Client: How does a small helical binder grip a site that mixes greasy methionines with charged side chains and exposed backbone? My target is a YCII-related domain-containing protein from Actinomycetota.

Target sequence: MTKYVLMFHGGGSPEEPSPDVMERWMAWFGKLGNAVVDMGAPFGASASIASDGTPSEGTGPDPANGYTVIEAANLHDAVVMAKGCPGLGSGGSVKLYEAIQIG

Starting 77-residue minibinder: SEEELEEIYKEALYEVMYVLMDAKKGKLSKEETIEELEYYINLMEEVKRESKDEELAEDIKGFIEFLKHQLRKVKSQ

Modelled complex:
Amino acid sequence: MTKYVLMFHGGGSPEEPSPDVMERWMAWFGKLGNAVVDMGAPFGASASIASDGTPSEGTGPDPANGYTVIEAANLHDAVVMAKGCPGLGSGGSVKLYEAIQIG
Amino acid sequence: SEEELEEIYKEALYEVMYVLMDAKKGKLSKEETIEELEYYINLMEEVKRESKDEELAEDIKGFIEFLKHQLRKVKSQ
């Protein structure tokens, strides 16, 4: 099993989602079951550091709004699992990254 | 009825979200969080046993696995 970091982008997300939104996210996590390594969190403040060490606020265009970490056998399976994400129905998108285990 | 079992499942989804949120905010102790998670695991196992809807039972099975995973994480803290 390989870990995949799911980065959520776009969509509207208030600080306190409605009960219906929370139910849909929990149902998705429930369908994923043991594959949910880390439910994650919404993102707050962000910054970038250039190669010369210069900091700036934010991370550029299309910033991530939050993350979840899952386990799947391969990227194809991770994509299938991520398609159930409630954020997609709200106009958001998901970017998936394989977290390669070193050691 | 199967409709009542599904309502119990949906309510548990909602309630568990708040348990986990409250635990992260420090509003529940480790021991309180463990007790809440164990309660919902037992409740979901009972609902799963009573359900004749295979789709609902499979959804509940996944939720139980999720809850057990969360319980292990809390116990290891």

Consultant: It has to cover the nonpolar surface without stranding the polar groups. Here the binder's first helix lies along the target helix bearing M22, E23 and M26, while its third helix reaches the loop that follows. All structures and binding effects we discuss are computed, not measured. Each mutant is built on the incumbent, the best design so far, and compared with it.

Client: Take L to E at position 13, Y to I at 14, E to H at 65 and H to A at 69. Binder L13 rests on target E23, M26 and A27; the others meet target P19, G33 and the V36 backbone, respectively. How does the bound state respond?

Consultant: It is predicted to be greatly destabilised. No reliable pose emerges, though a carboxylate at 13 would plausibly repel target E23 and suit the methionine poorly.

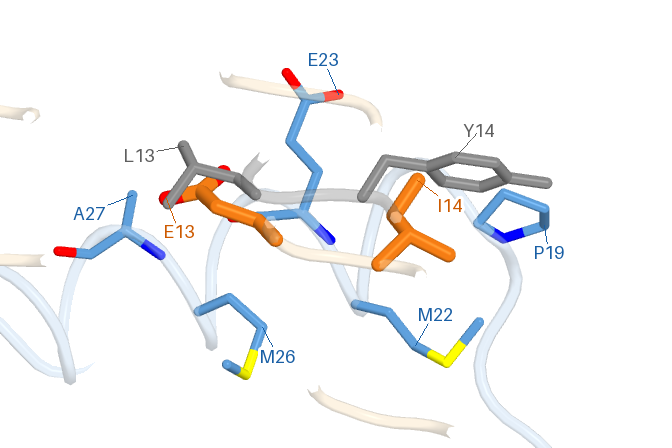
L to E at position 13 and Y to I at 14, old side chains gray and new orange, with target P19, E23 and M26 in blue. Dashes in these pictures mark polar contacts in a single prediction; the text counts only contacts that most of the models share.

Client: Consider Y to V at position 9, K to D at 10, L to I at 13 and Y to L at 14. Binder Y9 grazes target A27, and K10 lies against target E23. Is this at least as good as the incumbent?

Consultant: No, it is predicted to fall far short, with its placement uncertain. Aspartate may repel target E23, and isoleucine, branched near the backbone, may fit worse than leucine.

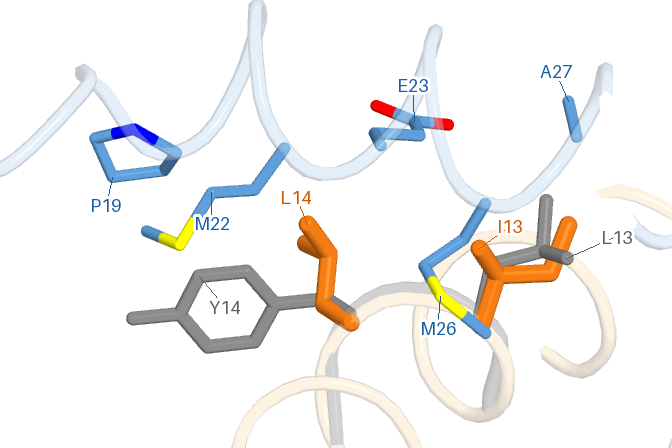
L to I at position 13 and Y to L at 14, overlaid on the earlier pose beside target P19, E23 and M26.

Client: Binder E65 sits against target G33. What does E to Q at position 65 do to affinity?

Consultant: Predicted affinity holds steady. Glutamine brushes target G33 and N34, suggesting that the charge is dispensable.

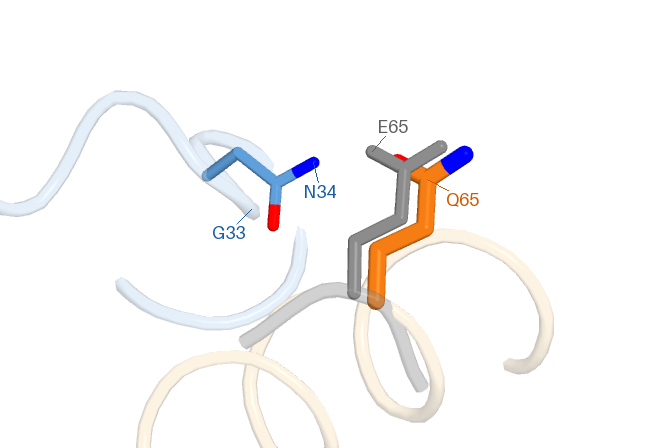
E to Q at position 65, near target G33 and N34.

Client: Next is K to A at position 24, D to E at 59, F to V at 63 and F to I at 66. Binder K24 hydrogen-bonds to the target G40 backbone, D59 grazes target K31, and F63 meets target G30. Binder F66 covers target M26, F29, G33, V36 and M39. What happens to the bound state?

Consultant: It is destabilised in the prediction, with no dependable geometry. Smaller side chains probably cannot replace the two rings, though no single mutation can be blamed.

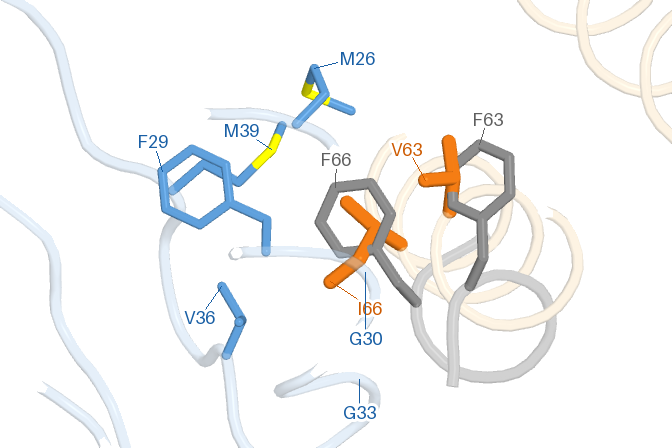
F to I at position 66 and F to V at 63, with target M26, F29, G30 and M39.

Client: What about L to G at position 13, M to A at 17, E to I at 65 and H to R at 69? Binder M17 touches target M22 and M26. Does this match the incumbent?

Consultant: No, predicted binding is far weaker. The pose is unresolved, but removing leucine and methionine together may leave target M26 poorly covered.

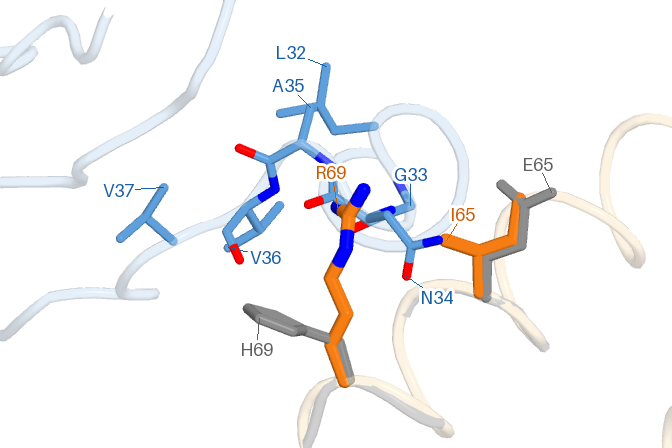
H to R at position 69 and E to I at 65, overlaid on the earlier pose near target G33, N34 and V36.

Client: How does K to R at position 10, against target E23, affect affinity?

Consultant: No meaningful change is predicted. Arginine adds a salt bridge to target E23, but competition from water may leave little net gain.

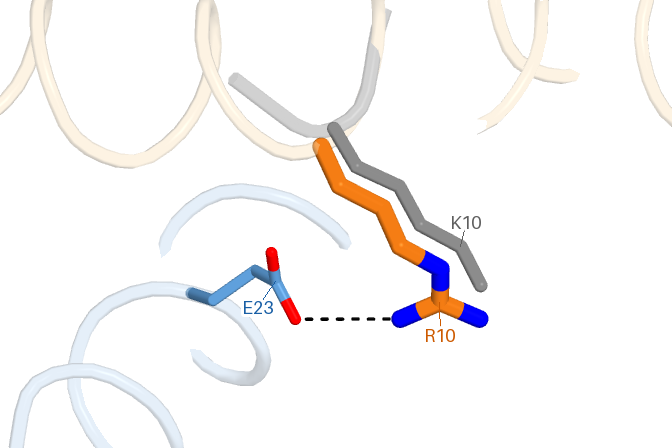
K to R at position 10, beside target E23.

Client: Binder K25 has no lasting target contact. How does K to A at position 25 affect the bound state?

Consultant: Its modelled stability is unaltered. Alanine makes no steady contact either, so there is apparently little to lose.

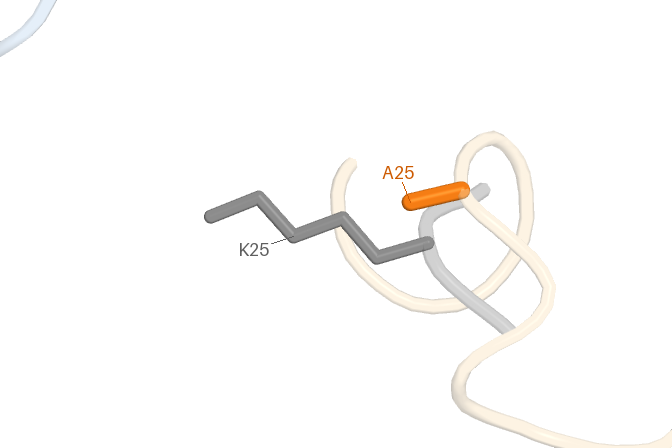
K to A at position 25, with no target residue close enough to draw.

Client: Does E to D at position 65, shortening the acid against target G33, keep up with the incumbent?

Consultant: Yes, it is predicted to match it. Aspartate skims target G33 and N34, and binder K24 gains a salt bridge to target D38 without evident benefit.

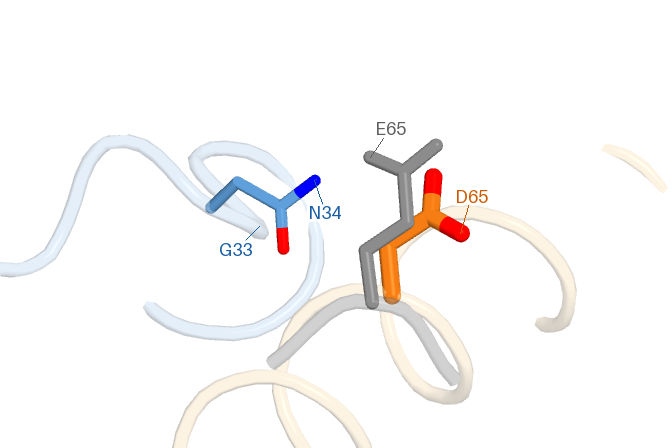
E to D at position 65, near target G33 and N34.

Client: Take L to I at position 13, Y to R at 18, E to G at 65 and K to Y at 73. Binder Y18 leans on target M22, and K73 hydrogen-bonds to the target V37 backbone. What happens to affinity?

Consultant: Predicted affinity drops sharply, so the starting design remains the incumbent. Without a trustworthy pose, I can only suspect poorer packing, a lost backbone bond or a helix loosened by glycine.

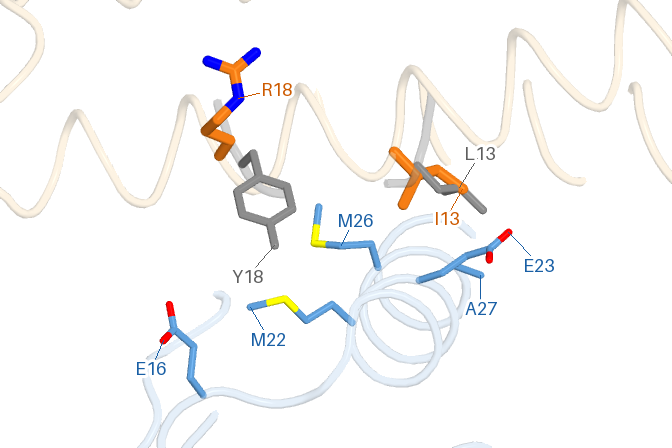
L to I at position 13 and Y to R at 18, with target M22, E23 and M26.

Client: Binder Y14 rests on target P19. How would you characterise the bound state after Y to V at position 14?

Consultant: It is predicted to be greatly stabilised, and this mutant becomes the incumbent. Valine touches both target P19 and E23, while binder M21 gains contact with target M22 and binder F63 with target M26. Removing the bulky ring probably lets both helices settle more snugly.

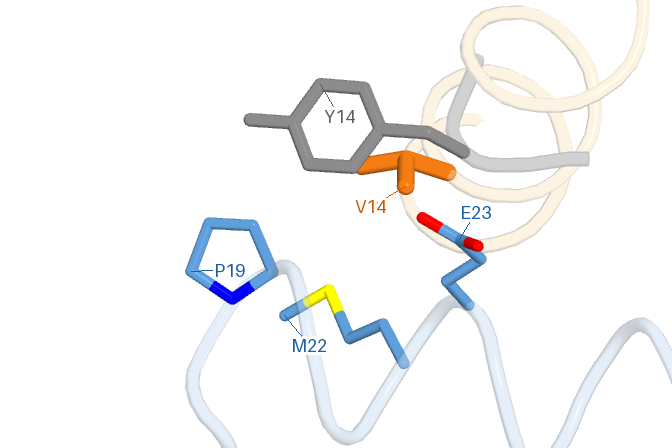
Y to V at position 14, with target P19, M22 and E23.

Client: Now take V to R at position 14, M to G at 17, K to R at 24 and H to V at 69. In this incumbent, H69 touches target N34 and hydrogen-bonds to the target backbone at N34 and V36. I need something at least as good. Does this clear the bar?

Consultant: Yes, it is predicted to surpass it, and all four mutations carry forward. Binder R14 keeps valine's contacts and adds a salt bridge to target E23, while R24 retains the bond to target G40. Binder G17 scarcely reaches the target methionines, V69 touches target N34 without the hydrogen bonds, and F63 leaves target M26. Binder Y18 gains contact with target P19 and a bond to the target P17 backbone. The new contacts may outweigh the losses, but no mutation earns the credit alone.

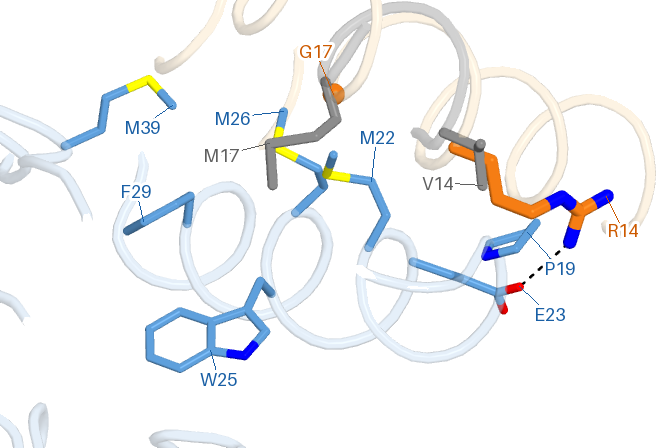
V to R at position 14 and M to G at 17, with target P19, M22, E23 and M26.

Client: On this background, binder E65 still meets target G33. What does E to D at position 65 do to affinity?

Consultant: Nothing meaningful, by prediction. Aspartate lies against target G33 and N34, so either acid seems to fit.

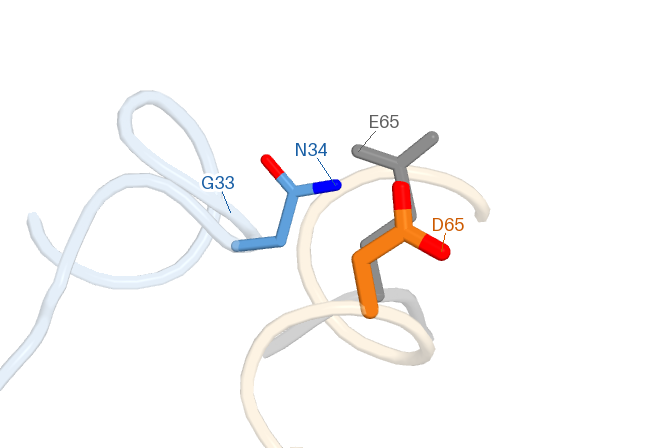
E to D at position 65, beside target G33 and N34.

Client: Binder K10 still touches target E23. Does K to R at position 10 alter the bound state here?

Consultant: Its computed stability is about the same. Arginine touches target E23 without a salt bridge, apparently doing lysine's job.

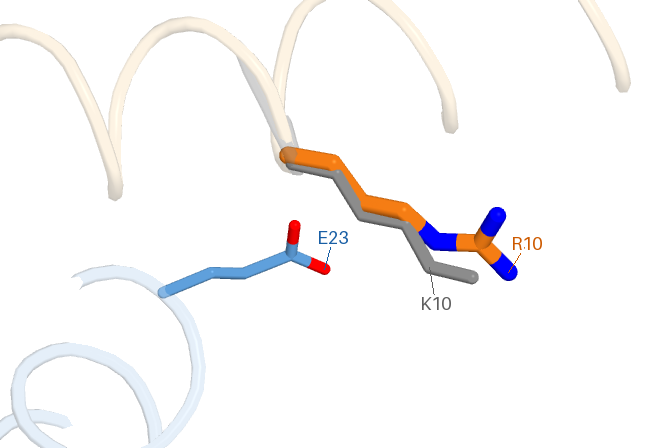
K to R at position 10, with target E23.

Client: Consider K to Q at position 10, F to Y at both 63 and 66, and K to I at 73. The old residues meet the target at E23, G30, the patch around F29 and the V37 backbone, respectively. Does this reach the incumbent's level?

Consultant: No, it is expected to bind far more weakly, and its arrangement is uncertain. A hydroxyl at 66 may be costly to bury, and isoleucine's side chain cannot donate lysine's hydrogen bond.

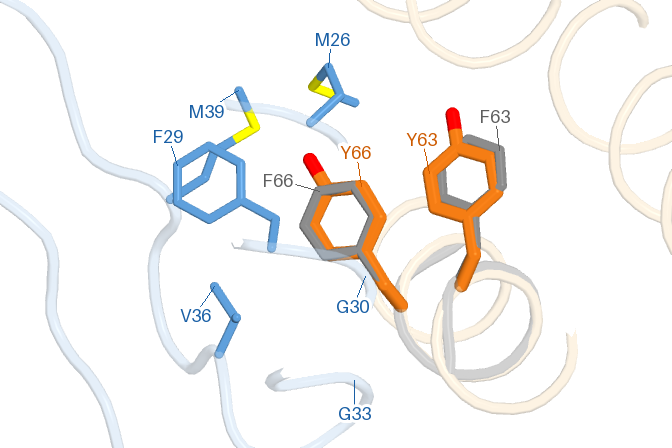
F to Y at positions 66 and 63, overlaid on the earlier pose near target M26, F29, G30 and M39.

Client: Next is L to R at position 13, D to E at 59, F to Y at 63 and V to E at 69. Binder L13 covers target E23, M26 and A27, and D59 now forms a salt bridge with target K31. The other two touch target G30 and N34. Where does affinity go?

Consultant: Far lower, in the prediction. Binder R13 keeps leucine's contacts and pairs with target E23, Y63 touches target M26 and G30, and E69 meets target N34. However, the bridge to target K31 disappears, binder V16 leaves target M26, and binder E65 leaves target G33. The new ion pair may not repay these losses and the cost of placing charge against methionine.

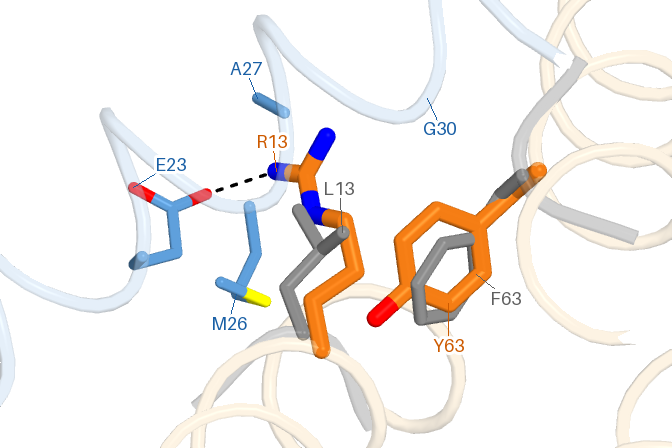
L to R at position 13 and F to Y at 63, with target E23, M26, A27 and G30.

Client: Binder Y18 bonds to the target P17 backbone and covers target P19 and M22. How does Y to F at position 18 affect the bound state?

Consultant: It is predicted to be about as stable. Phenylalanine loses the bond but keeps the packing, suggesting that the hydroxyl adds little.

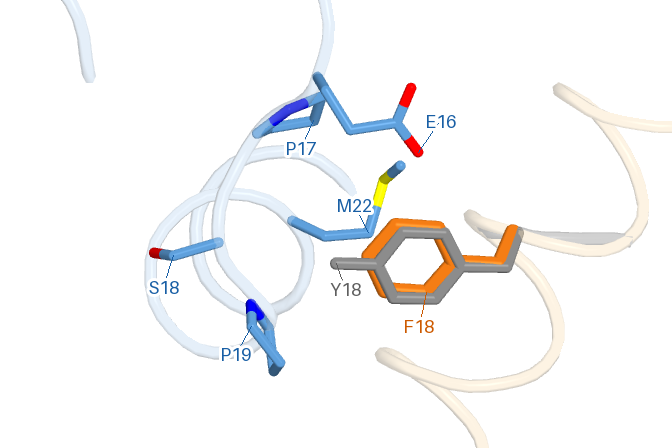
Y to F at position 18, with target P17, P19 and M22.

Client: Binder V16 contacts target M26. Does V to A at position 16 meet the incumbent's standard?

Consultant: Yes, predicted binding is comparable. Alanine only grazes target M26, and binder F63 loses contact with target G30, so both contacts seem expendable here.

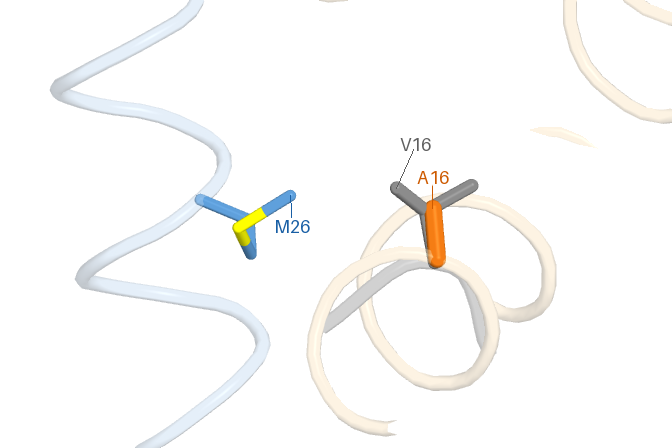
V to A at position 16, beside target M26.

Client: Binder V19 makes no persistent target contact. What does V to A at position 19 do to affinity?

Consultant: Computed affinity holds steady, probably because alanine also stays out of the interface.

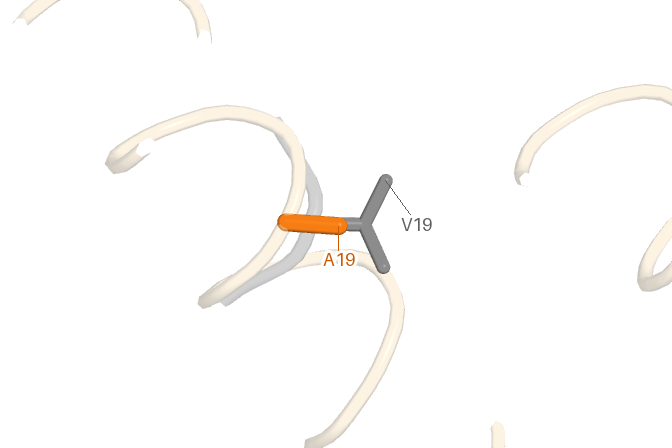
V to A at position 19, with no target residue near enough to show.

Client: Which design is best overall?

Consultant: The one carrying Y to R at position 14, M to G at 17, K to R at 24 and H to V at 69. It is predicted to bind far better than the start, with a confidently modelled interface.

Final sequence: SEEELEEIYKEALREVGYVLMDARKGKLSKEETIEELEYYINLMEEVKRESKDEELAEDIKGFIEFLKVQLRKVKSQ

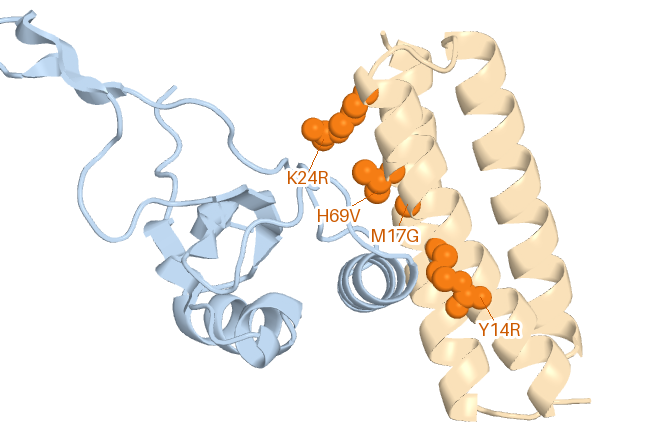
The final complex, with the target pale blue, the binder pale orange and side chains that differ from the start as orange spheres.

Client: What does this target want from a binder?

Consultant: The predictions favour a nonpolar centre: leucine at binder position 13 against target M26 and A27, and phenylalanine at 66 across target M26, F29, V36 and M39, with another at 63 alongside. Every mutant altering these fares worse, though always with other mutations present. Binder L20 and an aromatic ring at 18 extend the cover over target M39 and M22.

The clearest single lesson is at binder position 14, where valine is strongly favoured over tyrosine. Arginine also suits it, pairing with target E23, at least alongside binder G17, R24 and V69. Around the rim, the favoured design offers long hydrogen-bond donors at 24 and 73 to the target backbone, and pairs binder K25 and D59 with target E16 and K31.

Modest single mutations at binder positions 10, 16, 18, 19, 25 and 65 change little. The predictions argue against restoring tyrosine at 14 and, more tentatively, against charging or reshaping L13, shrinking or hydroxylating F63 and F66, or replacing K73 with a bulky uncharged residue.